# Changing an antibody Fv against a SpoIIAA-like protein

The target was a SpoIIAA-like protein from Alteromonadaceae, possibly a single domain of it. The site combined an N-terminal strand, the end of a helix and nearby loops.

Target: MNSILASYKISLGTLNALTHDIAEVIADEGIEIDLDMVHEYHQCLKQHFTSPCSVLVNKKNTYTYTFDAQLTIGTSEQIKSLAIVTYNHATEITAKNLANFPRTKSWDTQFFTDRQSAIDWLIQRQSQAD

Starting Fv: VH: EVQLQQSGPELVKPGASVKMSCKASGYNFTDYFMHWVKQKPGQGLEWIGYIDPENGYTKYNEKFKGKATLTSDKSSSTAYMELSSLTSEDSAVYYCARLTNEYYWGQGTLVTVSA VL: DIVMTQSPATLSVTPGDRVSLSCRASQSIINNLHWYRQKSHESPRLLIKYASTLESGIPSRFSGSGSGSDFTLSINSVEPEDVGVYYCQNDNVGILTFGSGTKLEIK

Co-folded model of the target and the binder:
Amino acid sequence: MNSILASYKISLGTLNALTHDIAEVIADEGIEIDLDMVHEYHQCLKQHFTSPCSVLVNKKNTYTYTFDAQLTIGTSEQIKSLAIVTYNHATEITAKNLANFPRTKSWDTQFFTDRQSAIDWLIQRQSQAD
Amino acid sequence: EVQLQQSGPELVKPGASVKMSCKASGYNFTDYFMHWVKQKPGQGLEWIGYIDPENGYTKYNEKFKGKATLTSDKSSSTAYMELSSLTSEDSAVYYCARLTNEYYWGQGTLVTVSA
Amino acid sequence: DIVMTQSPATLSVTPGDRVSLSCRASQSIINNLHWYRQKSHESPRLLIKYASTLESGIPSRFSGSGSGSDFTLSINSVEPEDVGVYYCQNDNVGILTFGSGTKLEIK
């Protein structure tokens, strides 16, 4: 059971407030996420969530990224941990390949096939000191 | 305890510029946007813009582009707003505010533009 | 751009009255609507966040309701200290929009 405190419509999809420091992002079906959309998403996080915050990436829809967006999404200093929820094997493989892409920021990332398990993990991560 | 302490009142002449400050204490300054809001005497609240103190990014209400300039200084935890080419329409109280999670408002800075 | 329309502009009441203040958004904002009270010569004070969540330290006679585009602030039994101007406010990805305000007066 997960109440949503607030919901924000942004260009790439929907950002839900699960708690004051845990967000859920759901990208729209068929969208190509570009860099402007990534900046808007990070700005929405900063306006509405405490720092640091953690994000549940709920991959219920199918979408793509431009190259620049792929490199930039999730690199905000505000973001502590990412829980990535996938609902099929192909999406899981694609998401794991993206997460393994070398970047300058090391992420605390975990994969789930169950949304509630992802939320429980994020709650634990937010209660732990860095 | 979180506080937003704004600089004192300003009496200025038309055509001049004024720069006011908002010093934040009690929280990590770079974690949150700093918003600025205008209120003319007896009138409502009007959003001017925000600054992200982490990286200096600003977003302005279109009405205030060219009028207001937002800056900040991480080392002193202070946000600034400069108003240029002052007219009587700029006479107002100006607030800084943190409006994320827990909401905090400064006490306001009164600007009076008088010939 | 989102426009916030408040009504009435002025409300004159007697202590003990139950009052309701209206705020309408030009498009759906779901529950991203906050209520403030501003007393003379003071900064705005947050009363309600996200349409219905009462802020800590605010008396329980205040309540908020509504979602989508129509919102109401209610004061169950008005007290003389409730005099002031009430503003609704929406936040659209850091872009803030305020209503024009409802002035509450005691007869």
């Amino acid at each position: 059971m997960n109440s949503i405190l607030a919901s924000y419509k942004i260009s790439l999809g929907t950002l839900n407030a699960l708690t004051h420091d845990i967000a859920e992002v759901i990208a729209d079906e068929g969208i190509e996420i570009d860099l402007d959309m990534v900046h808007e998403y990070h700005q929405c996080l900063k306006q509405h969530f405490t720092s640091p915050c953690s994000v549940l990436v709920n991959k219920k829809n199918t979408y793509t990224y431009t190259f620049d967006a792929q490199l930039t999404i999730g690199t905000s200093e505000q973001i502590k941990s990412l829980a990535i929820v996938t609902y099929n094997h192909a999406t899981e493989i694609t998401a794991k390949n993206l997460a393994n892409f070398p970047r300058t920021k090391s992420w605390d990332t975990q994969f789930f096939t169950d949304r509630q398990s992802a939320i429980d993990w994020l709650i634990q991560r937010q209660s732990q000191a860095d | 305890e979180v506080q937003l302490q704004q600089s004192g009142p300003e009496l200025v002449k038309p055509g001049a510029s004024v720069k006011m400050s908002c010093k934040a204490s009690g929280y990590n300054f770079t974690d949150y946007f700093m918003h600025w809001v205008k209120q003319k005497p007896g009138q409502g609240l009007e959003w001017i813009g925000y600054i992200d103190p982490e990286n200096g990014y600003t977003k302005y209400n279109e009405k205030f582009k060219g009028k207001a300039t937002l800056t900040s200084d991480k080392s002193s935890s202070t946000a600034y707003m400069e108003l240029s080419s002052l007219t009587s329409e700029d006479s107002a109280v100006y607030y800084c505010a943190r409006l994320t999670n827990e909401y905090y408002w400064g006490q306001g800075t009164l600007v009076t533009v008088s010939a | 751009d989102i426009v916030m329309t408040q009504s009435p502009a002025t409300l004159s009441v007697t202590p003990g009255d139950r009052v309701s203040l209206s705020c309408r958004a030009s498009q759906s904002i779901i529950n991203n609507l906050h209520w403030y009270r501003q007393k003379s010569h003071e900064s705005p004070r947050l009363l309600i966040k996200y349409a219905s969540t009462l802020e800590s330290g605010i008396p329980s006679r205040f309540s908020g309701s509504g979602s989508g585009s129509d919102f109401t602030l209610s004061i169950n039994s008005v007290e003389p200290e409730d005099v002031g101007v009430y503003y609704c406010q929406n936040d659209n990805v850091g872009i803030l929009t305020f209503g024009s305000g409802t002035k509450l007066e005691i007869k």

All structures and binding effects here were computed, so none should be taken as an experimental result. Numbering is sequential along each chain. Binder residues carry VH or VL, and unlabelled residues are the target's. "The parent" means the best design at that point.

## Design 1: VH p.Tyr32Glu and VH p.Tyr50Lys

In the starting Fv, VH Tyr32 rested against Thr50, and VH Tyr50 grazed Gln43. With both changes, the binder appeared in the prediction to bind far less tightly, and the start remained the parent.

No reliable placement emerged. Putting two charges at or near the interface may have carried a desolvation cost.

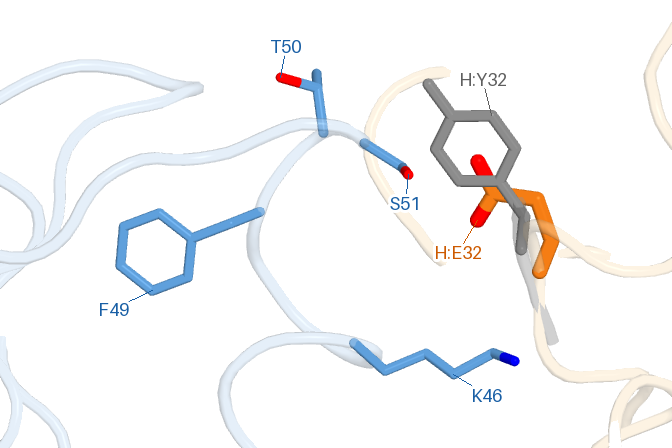
VH p.Tyr32Glu with target Lys46, Phe49, Thr50 and Ser51, showing the old side chain in gray, the new in orange and the target in blue. Dashes in these pictures mark polar contacts in a single prediction; the text goes by what most predictions agree on, which may be fewer bonds.

## Design 2: VH p.Tyr50Gln and VL p.Asn32Gly

VH Tyr50 lay at the edge of Gln43, while VL Asn32 leaned on Tyr8. With these changes, the predicted hold on the target loosened, and both were dropped.

VH Gln50 only brushed Gln47, and VL Gly32 hardly reached Ala6. Hydrogen bonds from VL Asn31 to the Leu5 backbone and from VL Tyr50 to Tyr8 disappeared, as did VH Tyr57's packing against Gln43. Glycine may have slackened CDR-L1, although its effect was not isolated.

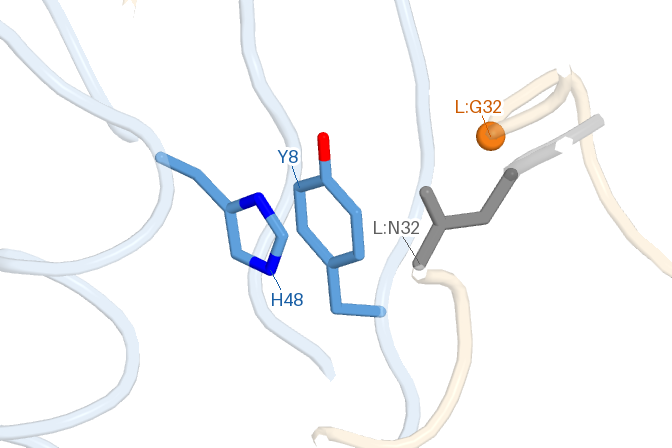
VL p.Asn32Gly with target Tyr8 and His48.

## Design 3: VL p.Ile30Asn, VL p.Tyr50Trp and VL p.Asn92Gln

VL Ile30 sat against Ser7. VL Tyr50 contacted Ala6 and Tyr8, hydrogen-bonding to the latter, and VL Asn92 had no lasting contact. These changes across the VL loops strengthened predicted binding, making this the new parent.

VL Asn30 hydrogen-bonded to the Ser7 backbone, and VL Trp50 covered Leu5 and Ala6 while keeping the Tyr8 bond. VL Gln92 made only glancing contacts. VL Asp91 gained a backbone hydrogen bond to His48 but stopped packing against Gln47. Pairing an amide with the strand's backbone and a larger ring with its nonpolar side chains plausibly helped.

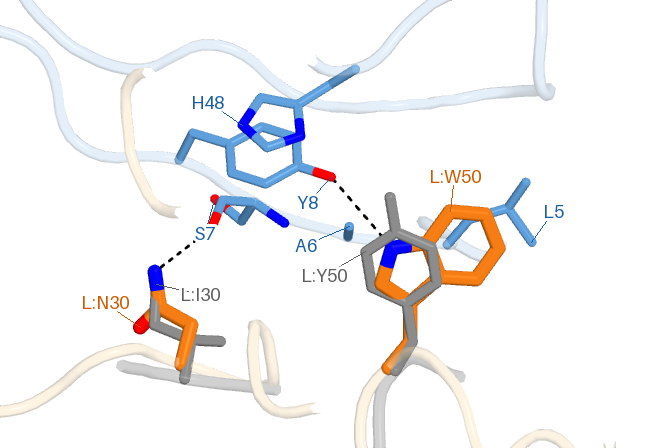
VL p.Tyr50Trp and VL p.Ile30Asn with target Leu5 through Tyr8 and His48.

## Design 4: VH p.Asn101Trp and VL p.Val93Ser

In this parent, VH Asn101 in CDR-H3 touched Thr50, and VL Val93 skimmed Lys9, Glu40 and His48. With both changes, the modelled binder appeared to bind more tightly and became the parent.

VH Trp101 spread across Leu5, Thr19, His20 and Thr50, whereas VL Ser93 made no persistent contact. The indole's reach from strand to loops was the likelier explanation, though neither change was tested alone.

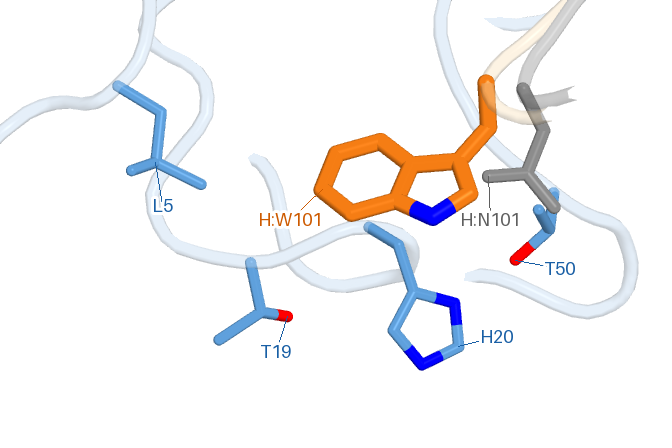
VH p.Asn101Trp with target Leu5, Thr19, His20 and Thr50.

## Design 5: VH p.Thr100Asn and VL p.Asn32Pro

VH Thr100 hydrogen-bonded to the Gln47 backbone and nestled against Gln47, His48 and Phe49. VL Asn32 bonded to the Ser7 backbone and touched Tyr8. With these changes, the predicted hold was about the same, so the parent stayed.

VH Asn100 bonded to the backbones of Lys46, Gln47 and Phe49 but lost the Phe49 packing. VL Pro32 kept only Tyr8, and VH Tyr32 and VH Trp101 came off Thr50. Gains and losses may have cancelled.

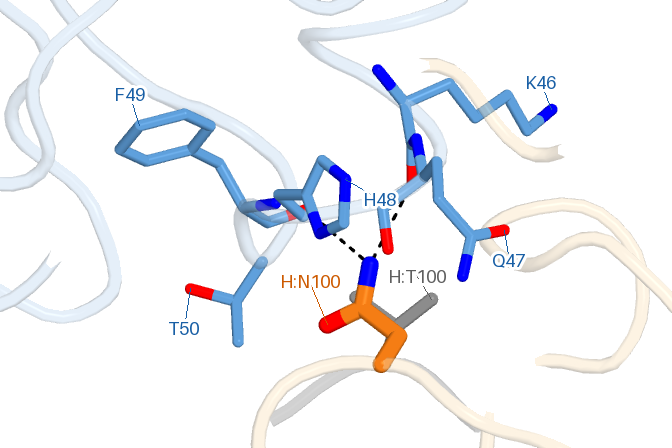
VH p.Thr100Asn with target Lys46 through Thr50.

## Design 6: VH p.Asp31Asn, VH p.Tyr32Trp and VL p.Asn31Ser

VH Asp31 and VH Tyr32 lay against Ser51 and Thr50 respectively, and VL Asn31 hydrogen-bonded to the Leu5 backbone. These CDR-H1 and CDR-L1 changes greatly weakened predicted binding and were discarded.

The complex could not be modelled with confidence. Tryptophan might have crowded the target loop, or serine fallen short of the strand.

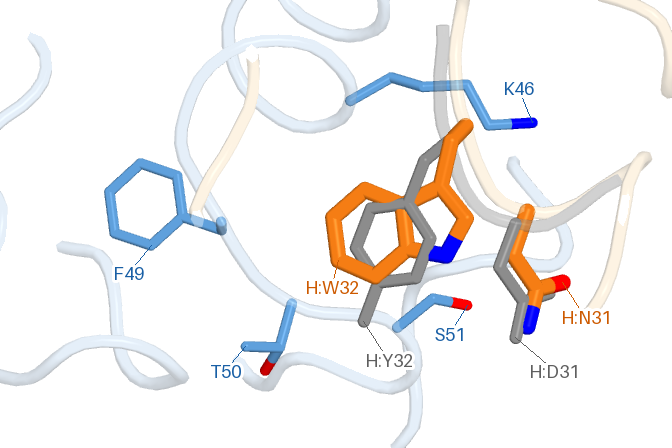
VH p.Tyr32Trp and VH p.Asp31Asn with target Lys46, Phe49, Thr50 and Ser51.

## Design 7: VH p.Tyr57Asn and VL p.Gln92Arg

VH Tyr57 pressed against Gln43, while VL Gln92 grazed Ser7 and Tyr8. With both replaced, the binder was predicted to bind far less tightly, and the parent was retained.

There was no dependable structure to inspect. Losing the ring over Gln43 and bringing a positive charge near Lys9 were both possible causes.

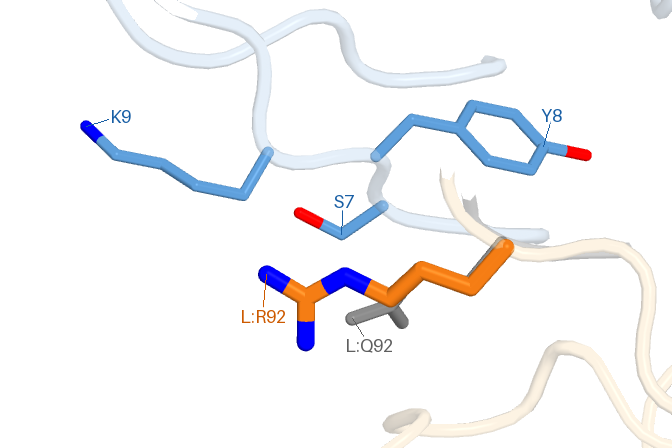
VL p.Gln92Arg laid onto the parent's pose, with target Ser7, Tyr8 and Lys9.

## Design 8: VH p.Asp31Thr and VL p.Gln92Pro

VH Asp31 contacted Ser51, and VL Gln92 sat at the fringe of Ser7 and Tyr8. With these changes, the computed hold was essentially unchanged, and neither was kept.

VH Thr31 still met Ser51, suggesting that this contact needed no charge. The VL Pro92 backbone hydrogen-bonded to His48, and VH Glu54 gained a salt bridge to Lys46. Losing two bonds to the Ser7 backbone may have offset those gains.

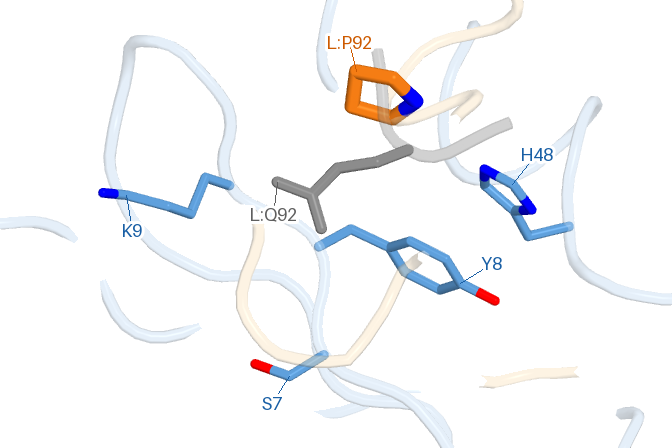
VL p.Gln92Pro with target Ser7, Tyr8, Lys9 and His48.

## Design 9: VH p.Thr30Lys and VH p.Tyr32Ser

VH Thr30 hydrogen-bonded through its backbone to Lys46, and VH Tyr32 rested on Thr50. This CDR-H1 pair left predicted binding about as it was, and the parent stood.

VH Lys30 preserved the bond, as a main-chain contact allows. VH Ser32 merely brushed Lys46, while VH Glu54 again formed a salt bridge to it. The ring at VH 32 therefore seemed dispensable, at least in this combination.

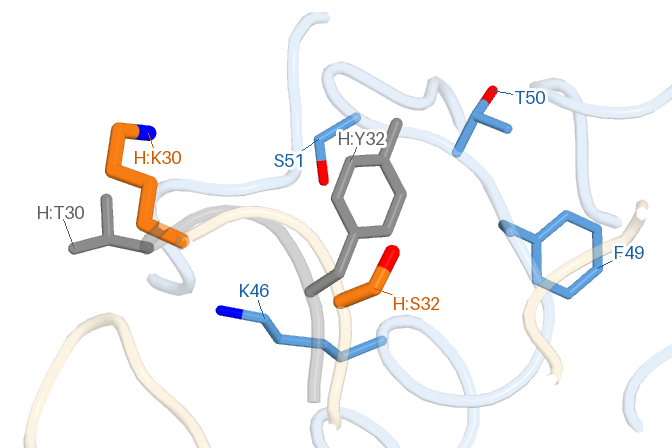
VH p.Tyr32Ser and VH p.Thr30Lys with target Lys46, Phe49, Thr50 and Ser51.

## Design 10: VH p.Phe33Tyr, VL p.Asn30Leu and VL p.Asp91Thr

VH Phe33 lay across Gln43, Lys46 and Gln47. VL Asn30 bonded to the Ser7 backbone, and VL Asp91 adjoined His48. With all three changes, the modelled binder appeared to bind much less tightly and was set aside.

Its placement was uncertain. Leucine's side chain could not have supplied the hydrogen bond, but the added hydroxyl by the helix or the missing carboxylate by His48 could also have mattered.

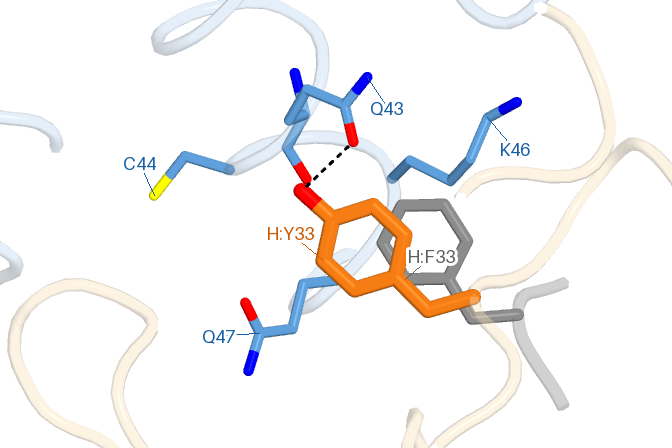
VH p.Phe33Tyr with target Gln43, Cys44, Lys46 and Gln47.

## Design 11: VH p.Asp52Asn and VL p.Asp91Ala

VH Asp52 formed a salt bridge with Lys46, and VL Asp91 sat against His48. With both made neutral, the predicted hold loosened sharply, so the parent remained.

No trustworthy complex resulted. Lost charge complementarity was a reasonable inference, though the two aspartates' contributions could not be separated.

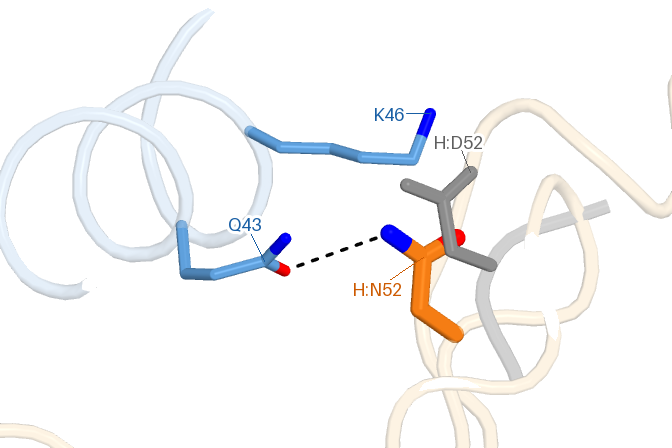
VH p.Asp52Asn with target Gln43 and Lys46.

## Design 12: VL p.Trp50Leu and VL p.Thr53Ile

VL Trp50 covered Leu5 and Ala6, while VL Thr53 had no regular partner on the target. These CDR-L2 changes strengthened predicted binding and were carried forward as the new parent.

VL Leu50 retained both contacts, and VL Ile53 just reached Leu5. VH Trp101 lost Thr19, and VL Asn32 lost its bond to Ser7. Aliphatic side chains may have fitted this nonpolar patch better, but the contacts alone did not explain the gain.

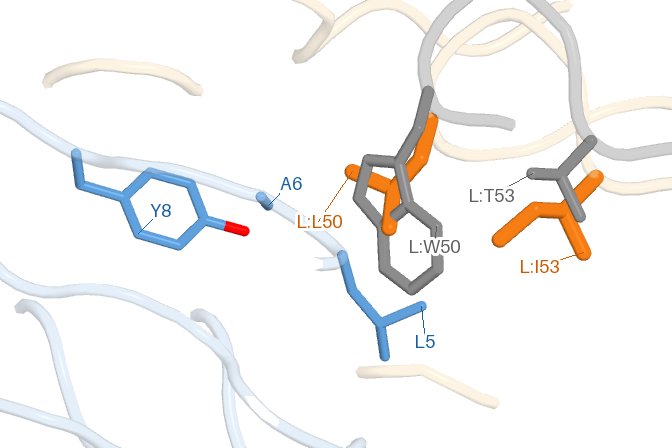
VL p.Trp50Leu and VL p.Thr53Ile with target Leu5, Ala6 and Tyr8.

## Design 13: VH p.Tyr32Thr, VH p.Phe33Asp and VH p.Thr100Leu

VH Tyr32 touched Thr50 and bonded to the Ser51 backbone. VH Phe33 spanned Gln43, Lys46 and Gln47, and VH Thr100 lay along Gln47 to Phe49, bonding to the Gln47 backbone. With these changes, the binder was expected to bind far less tightly, and none was kept.

No clear binding arrangement was found. Removing both the aromatic cover and a hydrogen-bonding hydroxyl from the helix end probably contributed.

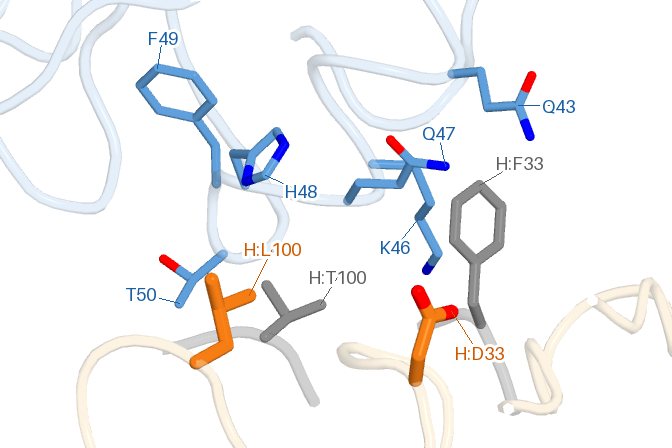
VH p.Thr100Leu and VH p.Phe33Asp with target Gln43 and Lys46 through Thr50.

## Design 14: VH p.His35Ser and VL p.Leu50Phe

VH His35 hydrogen-bonded to Gln47, and VL Leu50 rested on Leu5 and Ala6. With these changes, the computed hold loosened, and the parent was kept.

VH Ser35 made no stable contact, and VL Phe50 retained only Ala6. Backbone hydrogen bonds from VH Leu99 to Gln47 and from VL Asp91 to His48 vanished, although VL Gly94 gained one to Gln47. A disturbed network around Gln47, poorer coverage of Leu5, or both could have been responsible.

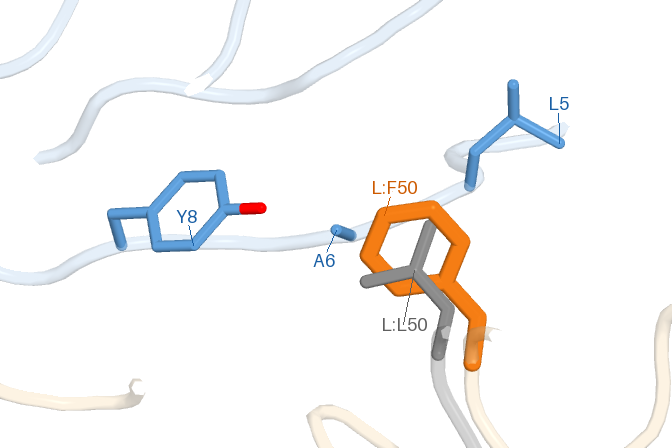
VL p.Leu50Phe with target Leu5, Ala6 and Tyr8.

## The resulting Fv

Design 12 was the best overall, with a confidently modelled interface and far stronger predicted binding than the start. It carried VH p.Asn101Trp and, in VL, p.Ile30Asn, p.Tyr50Leu, p.Thr53Ile, p.Asn92Gln and p.Val93Ser.

Final Fv: VH: EVQLQQSGPELVKPGASVKMSCKASGYNFTDYFMHWVKQKPGQGLEWIGYIDPENGYTKYNEKFKGKATLTSDKSSSTAYMELSSLTSEDSAVYYCARLTWEYYWGQGTLVTVSA VL: DIVMTQSPATLSVTPGDRVSLSCRASQSINNNLHWYRQKSHESPRLLIKLASILESGIPSRFSGSGSGSDFTLSINSVEPEDVGVYYCQNDQSGILTFGSGTKLEIK

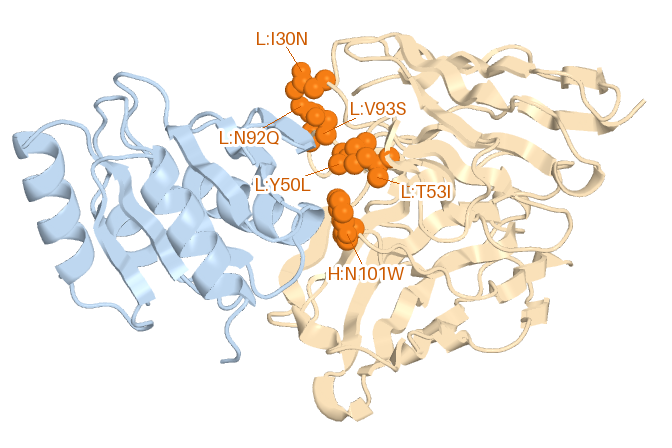
The whole final complex, with the target pale blue, the binder pale orange and side chains that differ from the start as orange spheres.

## What the predictions favored

Every design combined changes, so preferences at single positions remained inferences. Around the helix end, the predictions favored keeping the original core: VH Phe33 as a nonpolar ring, acidic VH Asp52 at Lys46, VH Tyr57 over Gln43, VH His35 and VH Thr100 hydrogen-bonding to Gln47, and VL Asp91 beside His48.

Along the strand, they favored amides at VL 30 and VL 31 to bond to the backbone, and a hydrophobic VL 50 covering both Leu5 and Ala6, best as leucine alongside VL Ile53. A large aromatic at VH 101 linked Leu5 to His20 and Thr50.

VH 30, VH 31, VH 32 and VL 92 tolerated some replacements, although extra polar contacts brought no predicted gain when others were lost. The combinations to avoid were those that neutralized the core aspartates, replaced VH Phe33, VH Tyr50 or VH Tyr57, or stripped hydrogen bonds from Gln47.